A proline set in a helix, with leucines and acidic side chains nearby, marks this site on the target, a response regulator from Adhaeribacter. The binder is a nanobody.

Target sequence: MPMIPQVFIIDDDEMSCYLTRFMLKLQQAASDIVTYFDAEEALKAIETGLEQGNLPNLILLDLNMPHLDGWEFLDALAPLEEKLTNKLKIFILTSSVDPYDEERSRAYSLVSGFLPKPLSAETANLFKQQFGVNNNE

Starting binder: EVQLVESGGGLVQPGGSLRLSCAASGYTSSIIYIGWYRQAPGKGREFVAAIYSSGSTYYADSVKGRFTISRDNSKNTVYLQMNSLRAEDTAVYYCAAFAGGSYSGTYWGQGTQVTVSS

Here is the predicted structure of the unmutated complex.
């Protein structure tokens, strides 16, 4: 059964992370799920992964976080955009659907979608279909 | 807040070299990257090169192998060594820094003109 090799969840809210991880596991959507409560730590992980050829396939990104919010995380990736294109996709996963936020997200080439929390079973299965690969062993 | 001052622009012949400098001041400990963007007449601003606080460097494909980004021991001054310059490198070059924390955001210098002409 194909699974997404690696997903990052970037969200400072412990319950949101738990529910997102639970849904991904329930749908058998991802092999490796890494949670970052601090977007700056996630950024460092992306830098390291880019150098080592080990990037997540999918990032689920919250917008409202302390210190470095979701928009600032996206802005921090600007120099890496060319290197990350076609290697990973970002979906914003947010508590509410604000038309201004959704339109703003379209300016980020790495962002593939804008989704409401909580992550639904339907969406988790769509991710599995789009990003899943046969894990041959 | 972060303040950026560029220098080193000028007129140079094709195949020549130029070194740009960007000095950062203010809340520099929160800087995540310092880099360079450029804007040619009638075109949008495009990424050139960046150095992250980790020390990792990244380049646009159009400049890779010709340009080198580096920083001094203080990590507050960033250099762009531009070699094998071509006419299409002509642009205003902007230093940019992205900072996190209380003064989060992207900060821009005023720009320095680089002109490659025979």
């Amino acid at each position: 059964m194909p699974m997404i090799p690696q997903v990052f969840i970037i969200d400072d809210d412990e319950m949101s992370c738990y529910l997102t991880r639970f849904m991904l596991k329930l749908q058998q959507a991802a092999s490796d799920i890494v949670t970052y409560f601090d977007a700056e730590e996630a950024l460092k992980a992306i830098e390291t992964g880019l150098e080592q050829g080990n990037l997540p396939n999918l990032i689920l990104l919250d917008l409202n976080m302390p210190h470095l919010d979701g928009w600032e995380f996206l802005d921090a990736l600007a120099p890496l955009e060319e290197k990350l294109t076609n290697k990973l996709k970002i979906f914003i996963l947010t508590s509410s659907v604000d038309p201004y936020d959704e339109e703003r997200s379209r300016a980020y080439s790495l962002v593939s979608g804008f989704l409401p929390k909580p992550l639904s079973a339907e969406t988790a299965n769509l991710f599995k279909q789009q990003f899943g690969v046969n894990n041959n062993e | 807040e972060v303040q950026l001052v560029e220098s080193g622009g000028g007129l140079v012949q094709p195949g020549g070299s130029l070194r740009l400098s960007c000095a950062a001041s203010g809340y520099t400990s929160s800087i995540i990257y310092i880099g360079w963007y450029r804007q040619a007449p009638g075109k949008g601003r495009e990424f050139v090169a960046a150095i992250y606080s980790s020390g990792s460097t990244y380049y646009a494909d159009s400049v890779k192998g010709r340009f080198t980004i580096s920083r001094d021991n203080s990590k507050n001054t960033v250099y762009l060594q531009m070699n094998s310059l071509r006419a299409e490198d002509t642009a205003v070059y902007y230093c940019a820094a992205f900072a996190g924390g209380s003064y989060s955001g992207t900060y821009w210098g005023q720009g320095t003109q680089v002109t490659v002409s025979s």

All structures and outcomes here are computed, and none is confirmed by experiment. Numbering runs sequentially along each chain, following no antibody scheme. Each design changes the reference, the best binder so far. Changed residues belong to the binder, and the residues they touch to the target.

Is changing tyrosine 58 to phenylalanine a help, a hindrance, or neither? In CDR2, Tyr58 rests against Leu50 and Leu80.

Prediction: A large help, and this becomes the reference. Phe58 keeps both leucines and adds Glu47 and Glu51. Shedding the hydroxyl probably lets the ring settle better against the nonpolar leucines.

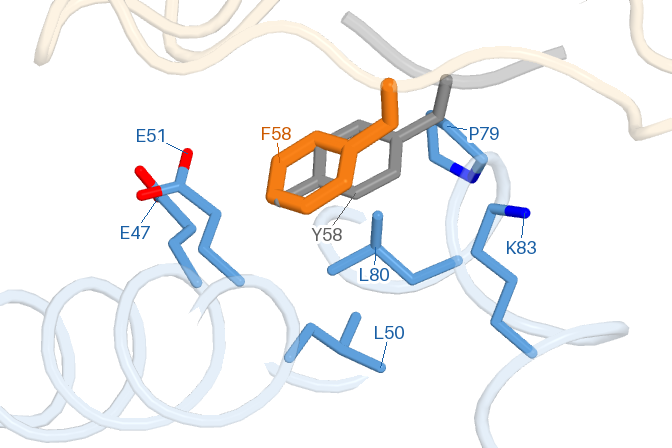
Tyrosine 58 (gray) to phenylalanine (orange), with target residues including Leu50, Glu51 and Leu80 in blue. The close-ups each come from a single predicted structure, whose polar contacts are dashed; the text counts only contacts that most of the models share.

Does changing glycine 100 to leucine undermine what the reference does well? In CDR3, Gly100 only grazes Leu68 and Glu72.

Prediction: Yes, it undermines it. Leu100 makes fuller contact with both, so the contacts do not explain the loss.

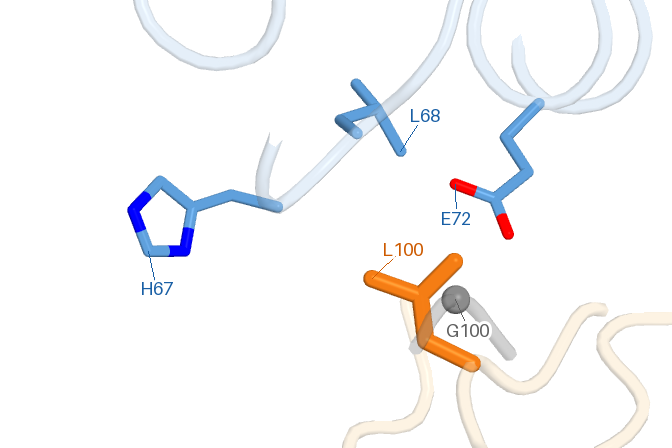
Glycine 100 to leucine, beside target His67, Leu68 and Glu72.

Would changing tyrosine 52 to asparagine be a step backward? This CDR2 tyrosine touches Leu43, Glu47, Pro79 and Leu80 and hydrogen-bonds to the Ala76 backbone.

Prediction: Yes, binding worsens greatly, and no reliable pose emerges. Asparagine is probably too short to cover that surface and reach the backbone.

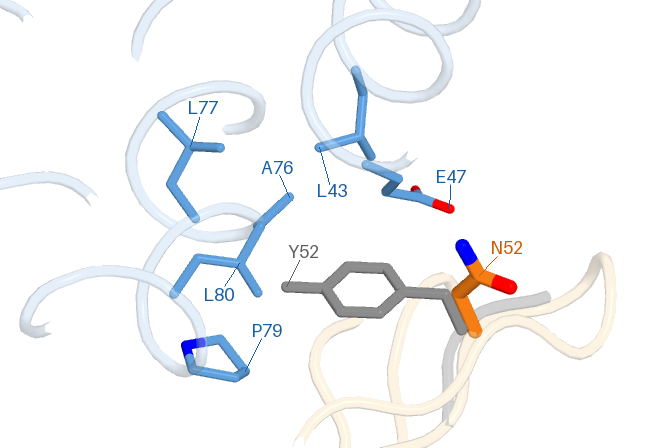
Tyrosine 52 to asparagine, overlaid on the reference pose near target Ala76, Pro79 and Leu80.

What is the effect of changing tyrosine 33 to lysine? In CDR1, Tyr33 lies against Ala76 and Pro79.

Prediction: Strongly negative. The binder cannot be placed with confidence. A flexible, charged chain likely makes a poor substitute for a ring on these nonpolar residues.

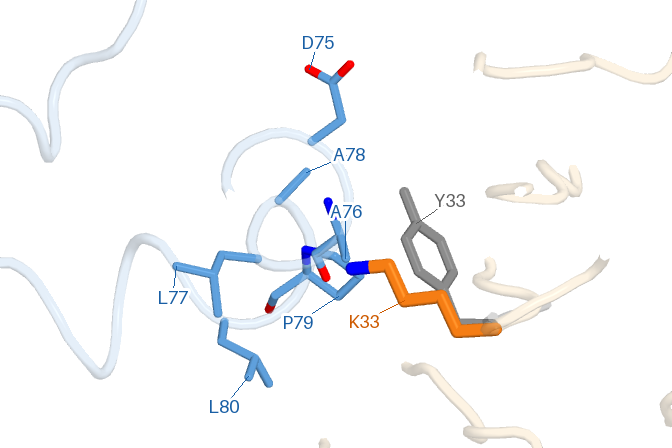
Tyrosine 33 to lysine, overlaid on the reference pose near target Ala76 and Pro79.

What verdict would you give changing isoleucine 32 to valine? This CDR1 residue leans on Leu68.

Prediction: Neutral; binding is about flat, and the reference keeps isoleucine. Val32 brushes Leu43, Leu68 and Ala76, while binder Ser56 loses a hydrogen bond to Glu51. Neither that bond nor the closer packing seems essential.

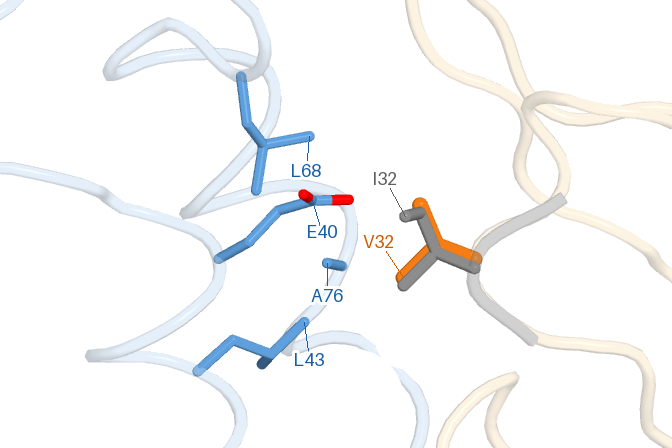
Isoleucine 32 to valine, near target Leu43, Leu68 and Ala76.

Does changing phenylalanine 98 to proline and serine 104 to asparagine strengthen binding? In CDR3, Phe98 contacts Glu72, Asp75 and Ala76, and Ser104 touches and hydrogen-bonds to Glu72.

Prediction: No, binding gets much weaker. Pro98 finds no consistent partner, and Asn104 meets the target's Arg104. Binder Ile32 gains Glu40, while Ser56 loses its Glu51 bond. Losing the hold around Glu72 may explain the drop, but neither change can be singled out.

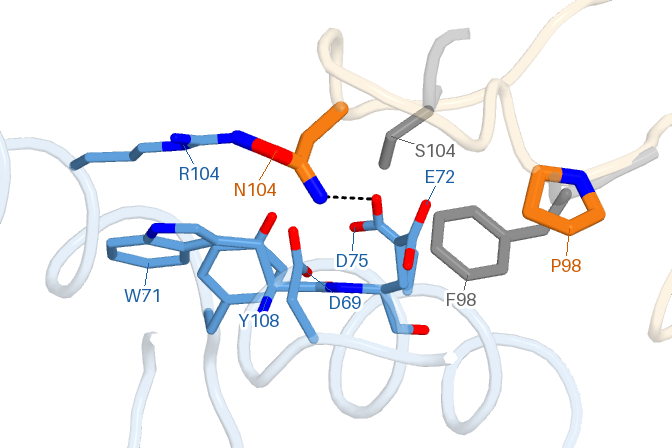
Phenylalanine 98 to proline and serine 104 to asparagine, with the reference overlaid on the new pose near target Glu72 and Arg104.

Would changing tyrosine 33 to arginine and phenylalanine 58 to tyrosine help, hinder, or do neither? Tyr33 touches Ala76 and Pro79; Phe58 touches Glu47, Leu50, Glu51 and Leu80.

Prediction: A severe hindrance, with no dependable pose. Restoring Tyr58 gives up an earlier gain, and arginine may share lysine's difficulty at 33, though its own effect is not isolated.

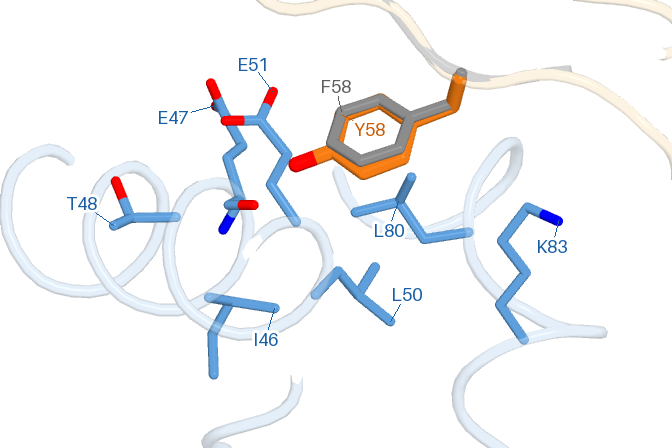
Phenylalanine 58 to tyrosine, overlaid on the reference pose near target Leu50 and Leu80.

Does changing phenylalanine 98 to methionine undercut the reference? The ring sits against Glu72, Asp75 and Ala76.

Prediction: No, it builds on it and becomes the reference. Met98 keeps the same partners, and the backbone of binder Gly101 gains a hydrogen bond to Glu72, although Ser56 loses its bond to Glu51. A flexible side chain may let CDR3 fit more closely.

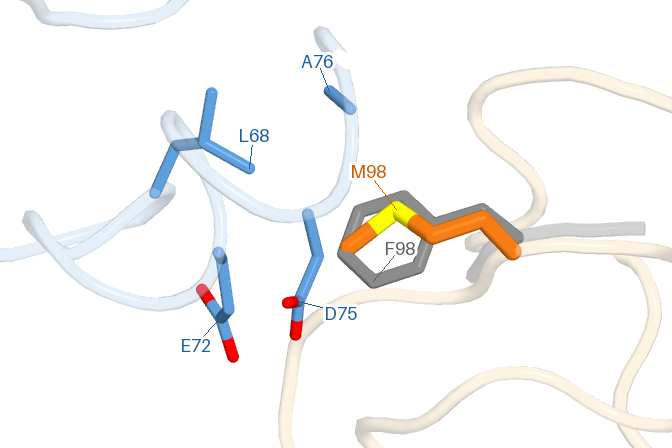
Phenylalanine 98 to methionine, beside target Glu72, Asp75 and Ala76.

Would changing methionine 98 to phenylalanine and serine 104 to proline set the binder back? Met98 meets Glu72, Asp75 and Ala76, and Ser104 hydrogen-bonds to Glu72.

Prediction: Yes, binding worsens sharply, and the pose is uncertain. Phe98 undoes the previous gain, and proline probably adds to the cost, since it restricts the backbone and cannot donate a hydrogen bond.

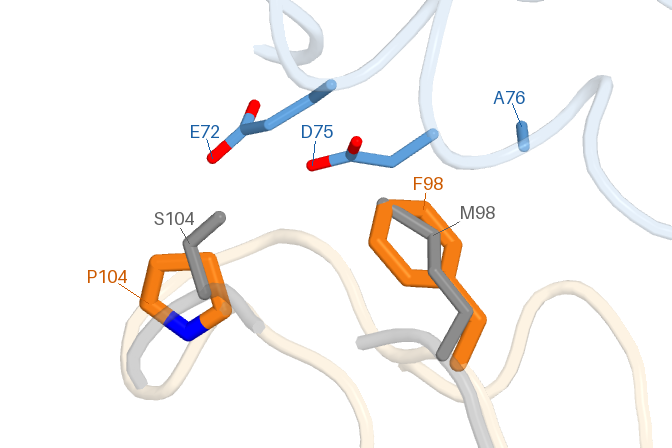
Methionine 98 to phenylalanine and serine 104 to proline, near target Glu72, Asp75 and Ala76.

What is the effect of changing serine 54 to isoleucine? This CDR2 serine hydrogen-bonds to Glu47.

Prediction: Negative. Ile54 presses against Lys44 and Glu47, but nonpolar contact with charged residues apparently does not repay the lost bond.

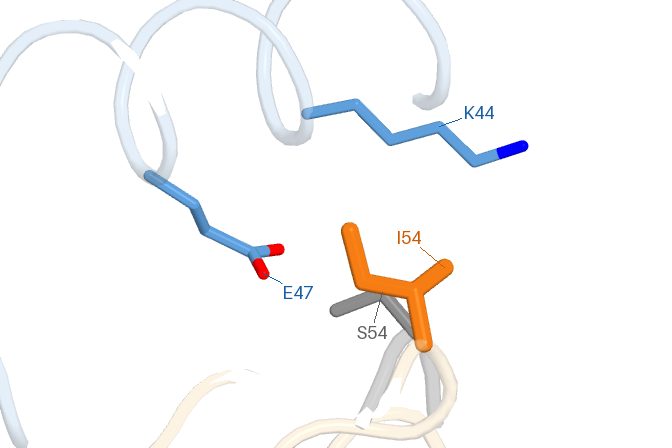
Serine 54 to isoleucine, beside target Lys44 and Glu47.

How would you judge changing phenylalanine 58 to glutamine? In the current reference, the ring touches Glu47, Leu50 and Leu80.

Prediction: Very unfavourable; binding falls steeply. The binder adopts a different pose, with Gln58 hydrogen-bonding to the side chain and backbone of Gln130. A polar amide probably cannot anchor it at the leucines.

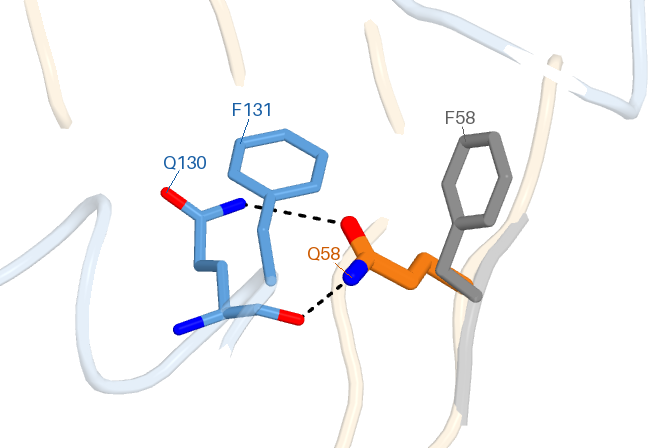
Phenylalanine 58 to glutamine, with the reference overlaid on the new pose near target Gln130 and Phe131.

Does changing tyrosine 33 to tryptophan and glycine 100 to leucine strengthen binding? Tyr33 rests on Ala76 and Pro79, while Gly100 just reaches Glu72.

Prediction: Yes, it strengthens binding, and both changes enter the reference. Trp33 keeps those partners and adds a hydrogen bond to the Asp75 backbone; Leu100 lies against Leu68 and Glu72. Leu100 alone hurt an earlier reference, which points toward tryptophan, but Trp33 is never tested alone and the two may cooperate.

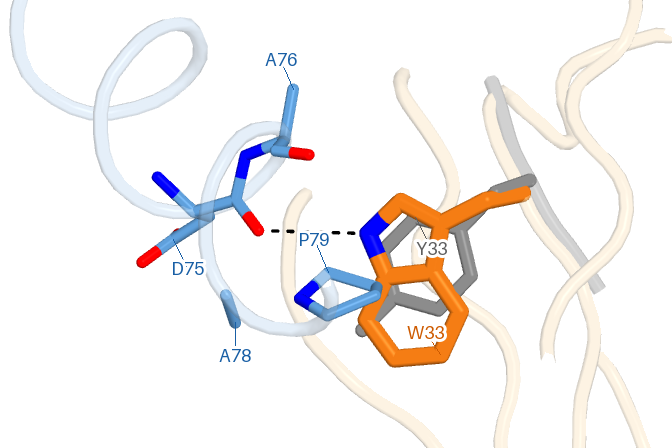
Tyrosine 33 to tryptophan, beside target Asp75, Ala76 and Pro79.

Is changing alanine 50 to phenylalanine a help, a hindrance, or neither? In CDR2, Ala50 touches Pro79.

Prediction: A major hindrance. Phe50 still meets Pro79, and binder Phe47 gains contact with Lys83. The contacts alone do not explain this, though the ring may crowd a space suited to a methyl group.

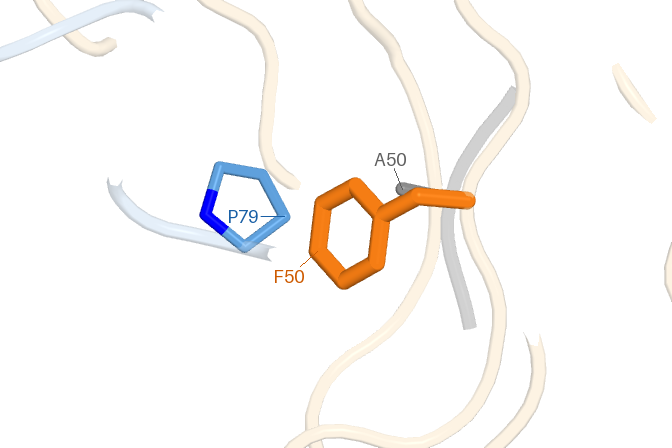
Alanine 50 to phenylalanine, beside target Pro79.

Does changing tyrosine 52 to tryptophan undermine the reference? Tyr52 now contacts Glu47, Pro79 and Leu80 and still bonds to the Ala76 backbone.

Prediction: Yes, badly, leaving no trustworthy pose. Tryptophan is aromatic but bulkier and lacks the hydroxyl. Taken with asparagine, it suggests that tyrosine's particular shape and reach matter.

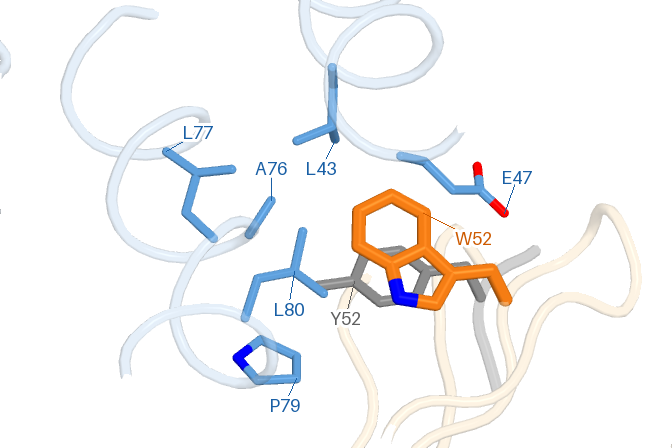
Tyrosine 52 to tryptophan, near target Glu47, Ala76, Pro79 and Leu80.

Would changing serine 54 to leucine be a step backward? The serine still hydrogen-bonds to Glu47.

Prediction: Yes, binding worsens greatly. Leu54 touches only Lys44. As with isoleucine, the missing hydroxyl is a likely cause.

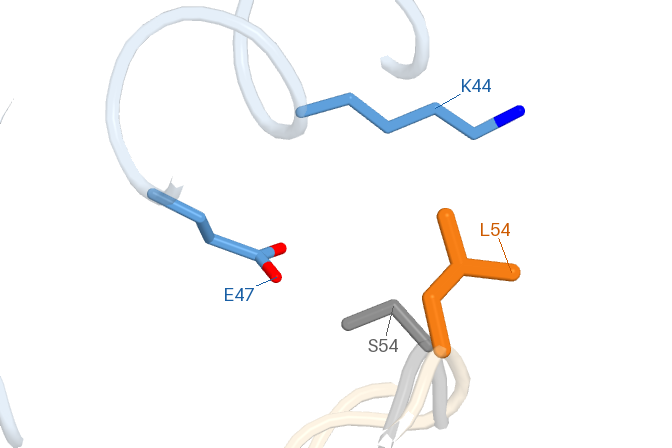
Serine 54 to leucine, near target Lys44 and Glu47.

What effect does changing phenylalanine 58 to arginine have? Phe58 lies among Glu47, Leu50, Glu51 and Leu80.

Prediction: Strongly negative, with no convincing placement of the binder. Although the glutamates offer opposite charges, nonpolar packing against the leucines seems to matter more.

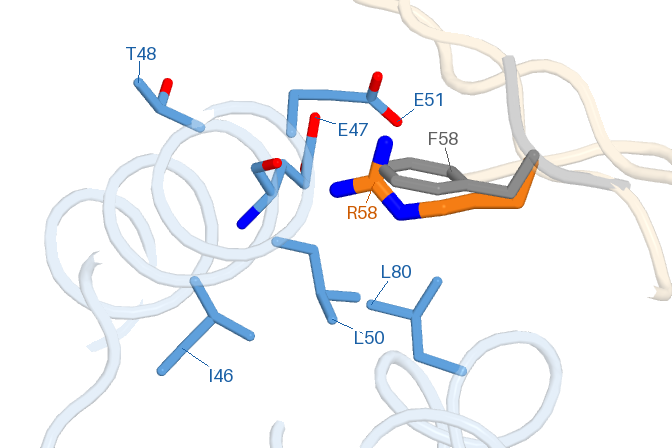
Phenylalanine 58 to arginine, overlaid on the reference pose near target Glu47, Leu50, Glu51 and Leu80.

The best design overall carries tyrosine 33 to tryptophan, tyrosine 58 to phenylalanine, phenylalanine 98 to methionine and glycine 100 to leucine. Its interface is confidently modelled, and its predicted binding is far better than the starting binder's.

Final binder: EVQLVESGGGLVQPGGSLRLSCAASGYTSSIIWIGWYRQAPGKGREFVAAIYSSGSTFYADSVKGRFTISRDNSKNTVYLQMNSLRAEDTAVYYCAAMALGSYSGTYWGQGTQVTVSS

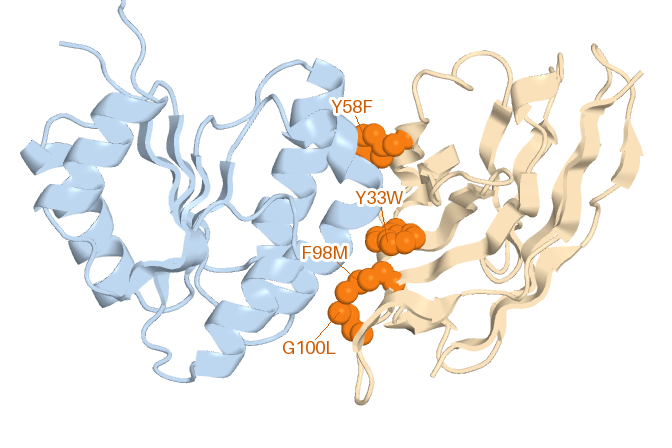
The whole final complex, with the target pale blue, the binder pale orange and the changed side chains as orange spheres.

The predictions favour a binder that covers the target's Ala76, Pro79, Leu80 and Leu50 with well-fitted rings: tyrosine at 52, phenylalanine at 58 and an aromatic residue at 33, best seen as tryptophan paired with leucine at 100. Tyr52 and Trp33 also hydrogen-bond to the target's backbone. Flexible methionine is preferred at 98, small alanine at 50, and serines at 54 and 104 supply hydrogen bonds to target Glu47 and Glu72. Binder position 32 accepts isoleucine or valine. Binder Phe47 on target Pro79, and binder Tyr59 and Asp61 on target Lys83, add contacts whose importance is untested.

The predictions disfavour positive charge at 33 or 58, polar groups at 58, asparagine or tryptophan at 52, bulk at 50 and branched nonpolar side chains at 54. They also weigh against Leu100 on its own, and against both paired changes that put proline into CDR3.